Editing a minibinder against a Klebsiella pneumoniae DUF1349 protein

The target is a DUF1349 domain-containing protein from Klebsiella pneumoniae.

Target sequence: VTLKMPAFEWVHVQLHQQKGMISLSPPTICNSAKICADFTTLYDQAGLMMMADEQTWLKAGIEFNDDAPAIGSVLTLTHSDWATGLFPGDPRTFWLRLTRKGDALRLQYSTDGERWPLLRLGYFPPGPVKAGVMCCSPERGGLAVAFQDIQLSPPLDKALHDLS

Starting binder sequence: GVDIDIIAEGKSDVEVILYYDENGRVSRLVFEFYDENGEEIVSLEFEVDLPEEEIEESLKKYENVKIRREKR

Structure prediction before any mutation:
Amino acid sequence: VTLKMPAFEWVHVQLHQQKGMISLSPPTICNSAKICADFTTLYDQAGLMMMADEQTWLKAGIEFNDDAPAIGSVLTLTHSDWATGLFPGDPRTFWLRLTRKGDALRLQYSTDGERWPLLRLGYFPPGPVKAGVMCCSPERGGLAVAFQDIQLSPPLDKALHDLS
Amino acid sequence: GVDIDIIAEGKSDVEVILYYDENGRVSRLVFEFYDENGEEIVSLEFEVDLPEEEIEESLKKYENVKIRREKR
Repeated sequence: VTLKMPAFEWVHVQLHQQKGMISLSPPTICNSAKICADFTTLYDQAGLMMMADEQTWLKAGIEFNDDAPAIGSVLTLTHSDWATGLFPGDPRTFWLRLTRKGDALRLQYSTDGERWPLLRLGYFPPGPVKAGVMCCSPERGGLAVAFQDIQLSPPLDKALHDLS
Repeated sequence: GVDIDIIAEGKSDVEVILYYDENGRVSRLVFEFYDENGEEIVSLEFEVDLPEEEIEESLKKYENVKIRREKR
């Protein structure tokens, strides 16, 4: 299944601090953020996004569906692969951490900023990408999302089961 | 410098609101997106530490963006 990115469904904002640098795919990347929002209406969503092109992207975060916040991700490599589950904490504040090393992609979430359960481990083709945040509220206006502590850092050198 | 890329399918109007710290640097950056009827779709808020001119320069490429500055 290939998902379309409909109008007004998401926003990508990428902030770079280095003057004159083109965002080429480094061999490793870590992008994390603290995310604050009230998910109240069907398909309210907020999280992180990584995109090489329209056919090659990942989005991850909380999406409000079936009257509950779901934590999950959509990985699109021409076809889309959805993974979703019930968010186990207070959805008003959560964290995401996305690590790219070579062609490996590791996605983690946190309910408290201290422990980082694995959400997805998979393949993402190497090459240049844009990485940033996303949000969408297709069934209402007025969704406000705060993104805090946005970081691009070297890959965490931790075992997969190490949740710290 | 800062690169700000706004990627959305369709057409929307965007208001970018700059809030300043005591040193005159932008410390809070808000993007408000509006549909064709002028209704707010989403609002994104960022904690930042950026000079105003770098934000303005990065946004010049967008015809659908208006910048508003709030008092310090």

All structures and changes in binding described here come from computer prediction, and none has been measured in a laboratory.

Round 1. I4S+E9Q makes the binder less likely to bind, by the model. In the starting design, which is the first template, I4 on the binder's first strand rests against target L15, and the binder's loop residue E9 lies against target A7. Serine gives up most of isoleucine's nonpolar surface, while glutamine keeps the size of glutamate without its charge. The lost hydrophobic contact is a plausible cause, but the variant has no reliable placement on the target from which to check this. Neither edit is kept.

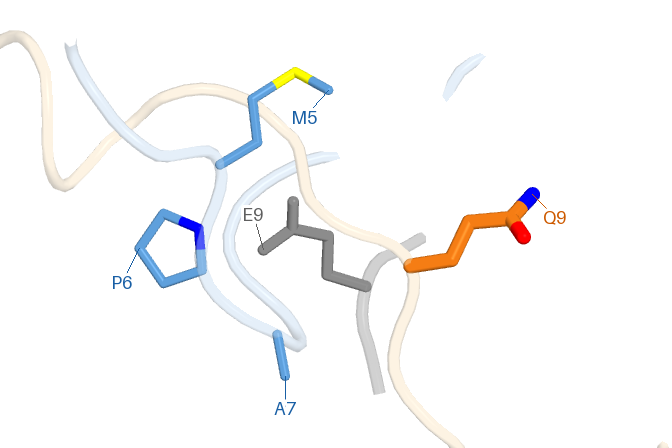
E9Q near target M5, P6 and A7, with the old side chain in gray, the new one in orange and target residues in blue. Throughout, dashed lines are the polar contacts of just the one model drawn; only those that persist from model to model count as bonds in the text.

Round 2. D5E+F33R scores below the template. Binder D5, on the first strand, forms a salt bridge with target K130, and binder F33, on the third, contacts target V11. Glutamate preserves the negative charge, whereas arginine puts a positive charge where an aromatic ring met a nonpolar side chain. F33R is therefore the likelier culprit, although the model cannot place this variant with confidence. The template stands.

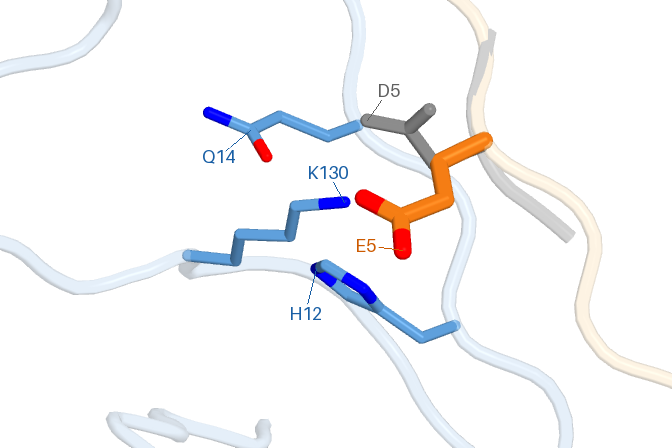
D5E with target H12, Q14 and K130.

Round 3. With D5E+F46V, predicted affinity is about unchanged. Binder E5 keeps the salt bridge to target K130, lies against that lysine and makes a backbone hydrogen bond with target S23. On the binder's fourth strand, F46 reaches a hydrophobic patch formed by target V13, V133, F147 and I150, of which the smaller valine touches only I150. Binder E47 also gains a hydrogen bond to the backbone of target D149. The new bonds may offset the lost packing, and the pair is not adopted.

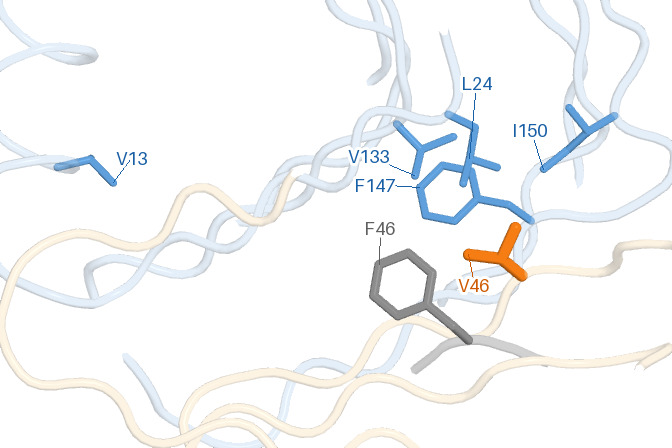
F46V with target V13, L24, V133, F147 and I150.

Round 4. V2I+D5V is expected to hurt binding. V2, in the binder's opening loop, touches target L15, and isoleucine adds just one carbon to it. Valine at binder position 5 is a sharper change, since it cannot form a salt bridge with target K130. Losing that charge pair may explain the result, but the variant's position is too uncertain to tell. Both edits are dropped.

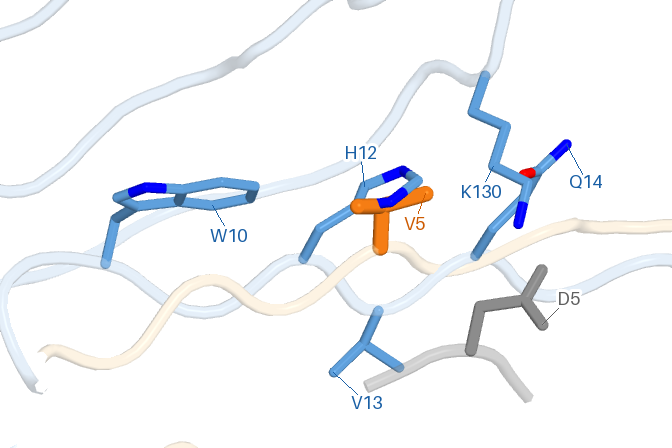
D5V with target W10, H12, V13, Q14 and K130.

Round 5. For V2T+E47Q, predicted affinity is lower. Threonine introduces a hydroxyl where binder V2 meets the nonpolar target L15. Binder E47, on the fourth strand, lies against target Q148 and near the like charge of target D149, so glutamine might have relieved a repulsion. Any such relief is not enough to give the pair a dependable binding geometry, and the template is retained.

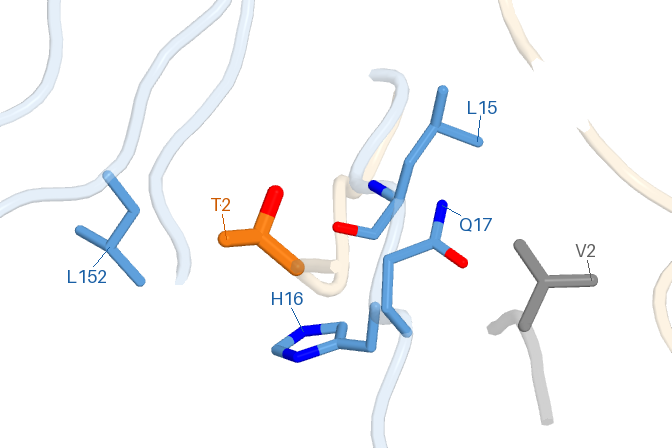
V2T with target L15, H16, Q17 and L152.

Round 6. G1L+F31V scores level with the template. Binder G1 only grazes target H16, Q17 and K19, and L1 is just as marginal beside target S25 and P26. On the binder's third strand, F31 contacts target V13, whereas V31 contacts target I22. The binder has moved, so these new partners reflect a different placement as well as different side chains. A smaller hydrophobic residue at 31 appears tolerable in this combination, but the edits are not carried forward.

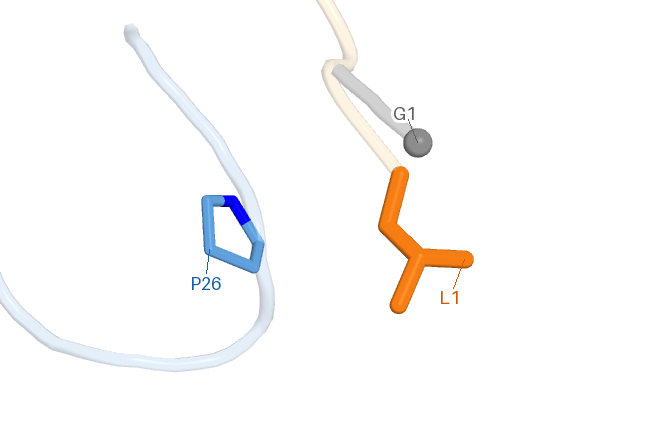
G1L beside target P26.

Round 7. The model finds D5R+F46I less likely to bind than the template. Arginine at binder position 5 replaces an attraction to target K130 with a potential repulsion. Isoleucine at 46 stays hydrophobic but offers less surface than phenylalanine to target V13, V133, F147 and I150. No trustworthy complex emerges. Because an even smaller residue at 46 was tolerated in round 3, the charge reversal is the stronger suspect. The pair is discarded.

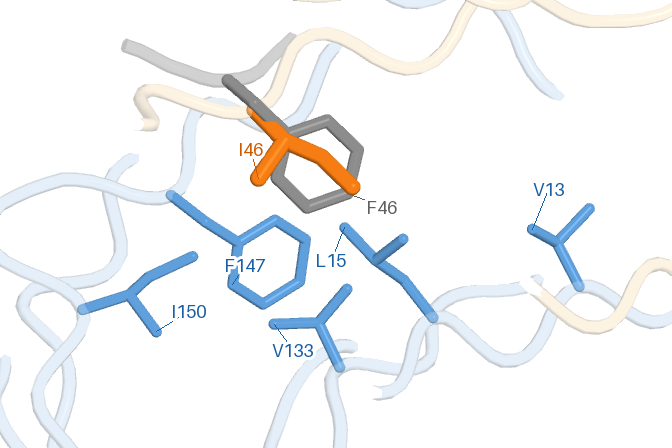
F46I with target V13, L15, V133, F147 and I150.

Round 8. D5E+E45W lowers predicted affinity. Binder E45, on the fourth strand, makes backbone hydrogen bonds with target V145 and F147 and lies against target A146, pairing the two chains as in a β-sheet. Tryptophan could make the same backbone bonds, but its bulky ring may fit poorly here, and it removes a charge. Round 3 showed that E5 can retain the salt bridge to target K130, which points toward E45W, though the model gives no firm placement to confirm it. The template is unchanged.

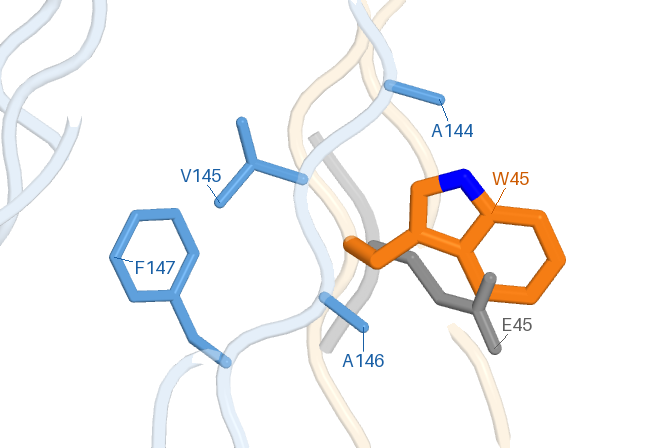
E45W with target A144, V145, A146 and F147.

Round 9. E40P+N64G makes no appreciable difference to predicted binding. Both positions are in binder loops. E40 merely brushes target G141 and G142, as does the proline that replaces it, and position 64 has no lasting target contact as either asparagine or glycine. The binder shifts, but these residues had little interaction to lose and gain none. Neither edit is taken up.

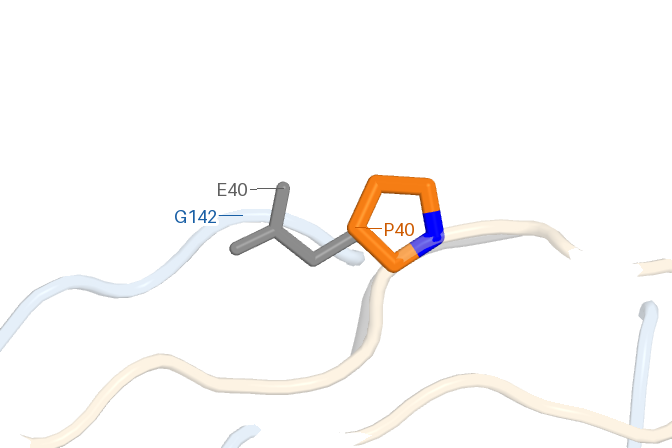
E40P beside target G142.

Round 10. E9V+G10F scores below the template. In this binder loop, E9 touches target A7, while G10 makes no consistent contact. Glycine permits backbone angles that are difficult for other residues, so phenylalanine may strain the loop, and both edits put hydrophobic groups where they could be left exposed. These remain conjectures, since the variant is not docked convincingly, and it is set aside.

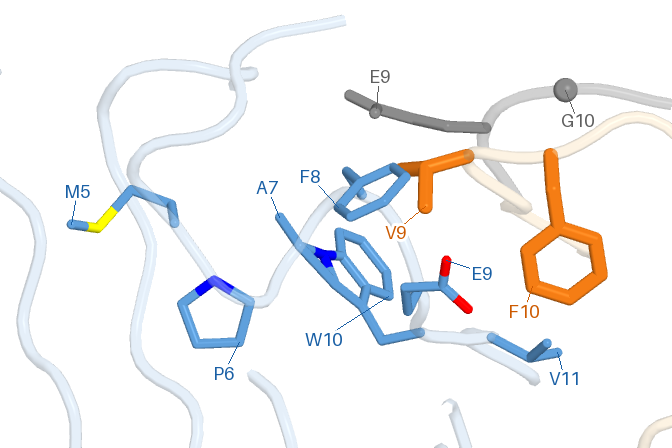
E9V+G10F with target M5, P6, A7, F8, E9, W10 and V11.

Round 11. E40L+I41A makes the binder more likely to bind, by the model. Where binder E40 scarcely reached the target, L40 makes a backbone hydrogen bond with target G142. At the start of the binder's fourth strand, I41 had backbone hydrogen bonds to target S137 and G142, and A41 has them with G142 and L143. Since these are main-chain interactions, the side chains probably act indirectly: a small alanine may let the strand settle against the target's glycine-rich loop. The two contributions cannot be separated, and both edits enter the template.

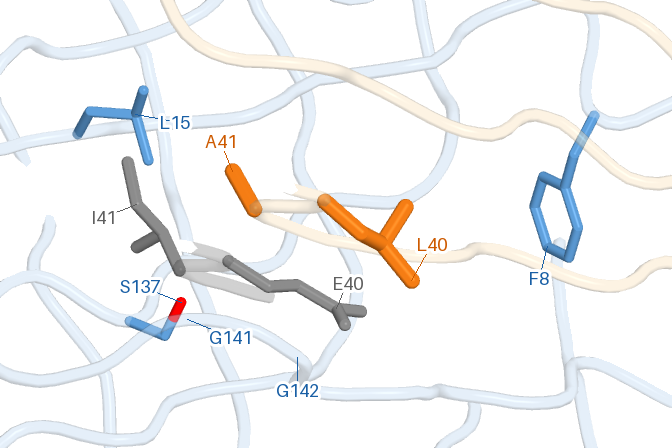
E40L+I41A with target F8, L15, S137, G141 and G142.

Round 12. E9Y+E47P is expected to hurt. In the new template, binder E9 has no steady target partner, and tyrosine finds none either. Binder E47 makes a backbone hydrogen bond with target F147, which is lost with proline, although the contact with target Q148 survives and the nearby like charge is gone. The binder also shifts. Proline has no amide hydrogen to donate, so interrupted strand pairing is a reasonable explanation. The edits are rejected.

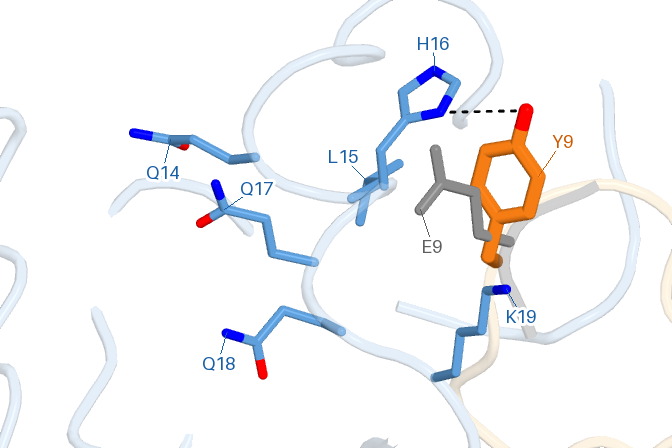
E9Y with target Q14, L15, H16, Q17, Q18 and K19.

Round 13. With L29I+F46L, predicted affinity is higher. Position 29, on the binder's third strand, makes no regular target contact before or after. Binder F46 touches target V11, V133, F147 and I150 in the template, and L46 keeps the last three, while binder E47 gains a hydrogen bond to the backbone of target D149. Leucine may fill the hydrophobic patch adequately and let the strand sit more comfortably, though isoleucine at 29 could also help from within the binder's fold. The template takes both edits.

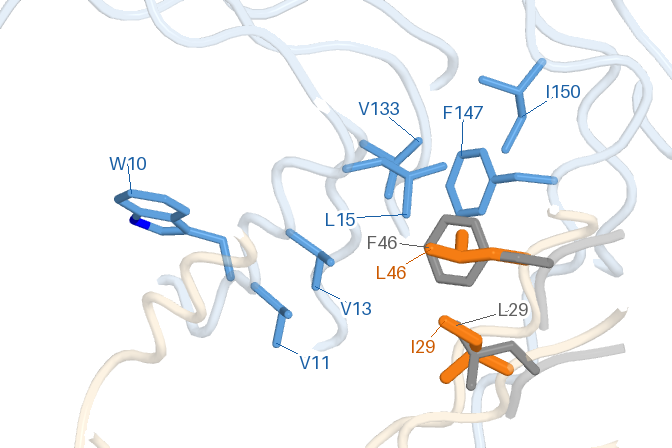
L29I+F46L with target W10, V11, V13, L15, V133, F147 and I150.

Round 14. D5L+L40T scores far below the template. Binder D5 now makes a backbone hydrogen bond with target Q14, besides lying against target K130 and forming the salt bridge, and binder L40 bonds through its backbone to target G142. Leucine at 5 removes the charge, and threonine at 40 adds a polar, β-branched side chain. The model no longer settles on a placement. As in rounds 4 and 7, losing the acid at 5 accompanies a drop, though again alongside another edit. Neither is retained.

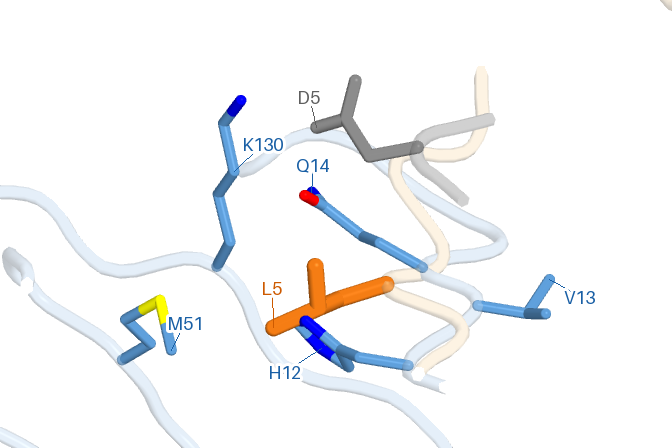
D5L with target H12, V13, Q14, M51 and K130.

Round 15. A41I+L46F leaves the binder much less likely to bind, by the model. Both edits restore starting residues. Binder I41 keeps the backbone bond to target G142 and adds one to S137, and binder F46 adds target V13 and L15 to the V133, F147 and I150 that leucine touches. Binder L40 also comes to rest on target G142. However, the binder moves and its E47 loses the bond to target D149. Extra contacts need not mean a better fit, and the larger side chains may displace the strand. At least one of A41 and L46 appears to matter, and both stay in the template.

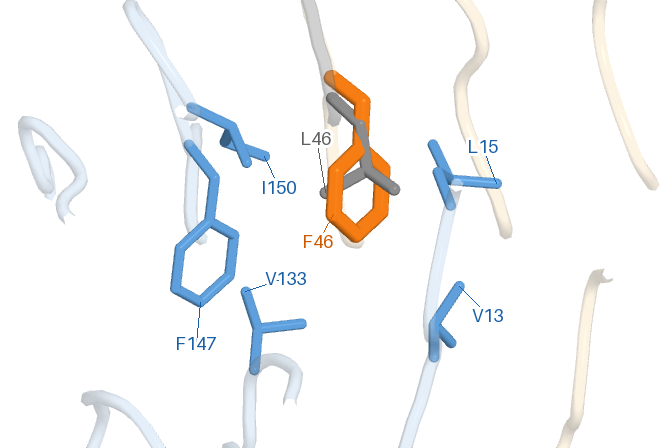
L46F with target V13, L15, V133, F147 and I150.

Round 16. Predicted affinity is much lower for L40I+L44G. Binder L44, in the middle of the fourth strand, lies against target V11, C135 and F147. Glycine removes that hydrophobic side chain entirely and tends to destabilize strands. Isoleucine at 40, where the binder's backbone bonds to target G142, is a milder change. L44G is the more probable cause, but no credible complex is available to inspect, and both edits are abandoned.

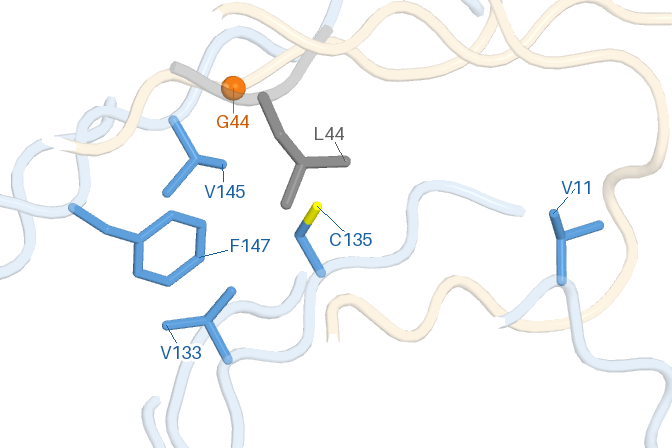
L44G with target V11, V133, C135, V145 and F147.

Round 17. S12V+E15D is expected to help. Binder position 12 is in a loop and position 15 on the second strand, and neither has a stable target contact before or after. Binder E47 even loses its hydrogen bond to target D149. The contacts do not explain the gain, which might arise through the binder's own conformation. Both edits join the template.

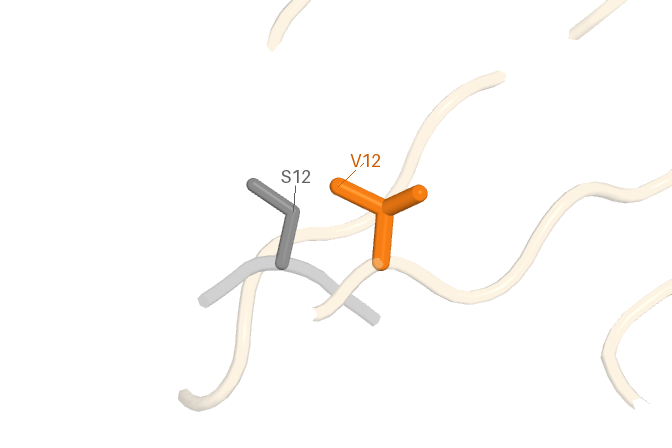
S12V, with no target residue close enough to be drawn.

Round 18. E9N+F31L scores far below the template. In this template, binder E9 lies against target H16 and makes a backbone hydrogen bond with target Q18, while binder F31 contacts target I22. The shorter, uncharged N9 loses both partners and touches target A7 instead, and L31 has no persistent contact. The loss of two attachments to this stretch of the target plausibly accounts for the large predicted drop. The template is kept.

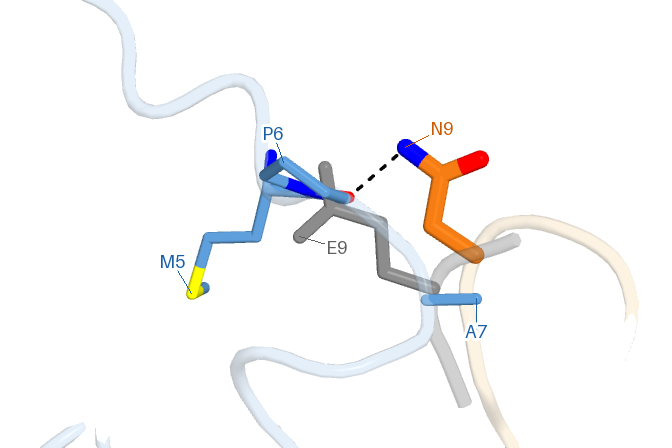
E9N with target M5, P6 and A7.

Round 19. A8Q+F31L is expected to hurt binding. The binder's loop residue A8 lightly touches target Q18 and K19, and glutamine loses even that. Binder L31 again fails to hold target I22, and a regained hydrogen bond from binder E47 to target D149 does not compensate. Two declines sharing F31L suggest that the I22 contact matters, although neither isolates the edit. Valine made that contact in round 6, in another background, so size alone is unlikely to be the reason. The pair is not kept.

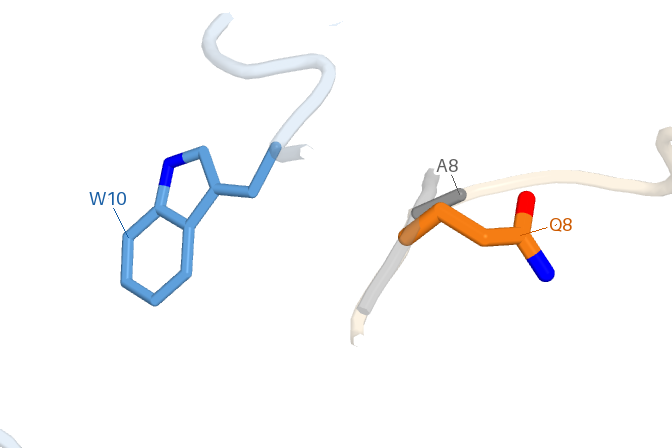
A8Q near target W10.

The best design overall is the template from round 17, which carries S12V+E15D+L29I+E40L+I41A+F46L. It scores far above the starting binder, and its interface is predicted with confidence.

Final binder sequence: GVDIDIIAEGKVDVDVILYYDENGRVSRIVFEFYDENGELAVSLELEVDLPEEEIEESLKKYENVKIRREKR

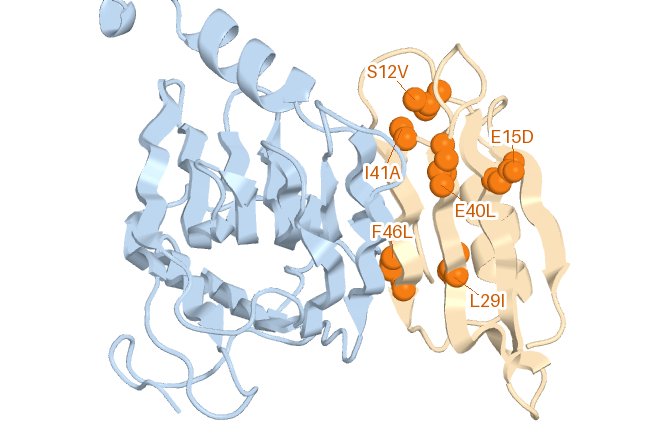
The final complex, with the target in pale blue, the binder in pale orange and side chains that differ from the start as orange spheres.

Against this target, the predictions favor a binder strand that pairs with the target's backbone from G142 to F147. Binder L40, A41, S43, E45 and E47 supply those hydrogen bonds, while V42, L44 and L46 present hydrophobic side chains to a surface that includes target V133, M134, C135, F147 and I150. The favored combination has a small residue at 41 and leucine at 44 and 46. The hydrogen bond from binder E47 to target D149 comes and goes without tracking the outcome.

A second attachment involves target residues 16 to 23. Binder D5, I7 and E9 make backbone bonds to target S23, M21 and Q18, binder I6 and F31 meet target I22, and binder F33 covers target G20. These partners differ from those in the starting model, so they are less certain than the strand pairing. The predictions favor an acid at binder position 5 to meet target K130, glutamate at 9 and phenylalanine at 31 and 33.

Variants predicted to bind less well include those with a nonpolar or positive residue at 5, leucine at 31, arginine at 33, glycine at 44, tryptophan at 45, proline at 47, or a return to the larger residues at both 41 and 46. Because every edit was made as part of a pair, these are best treated as cautions about likely causes.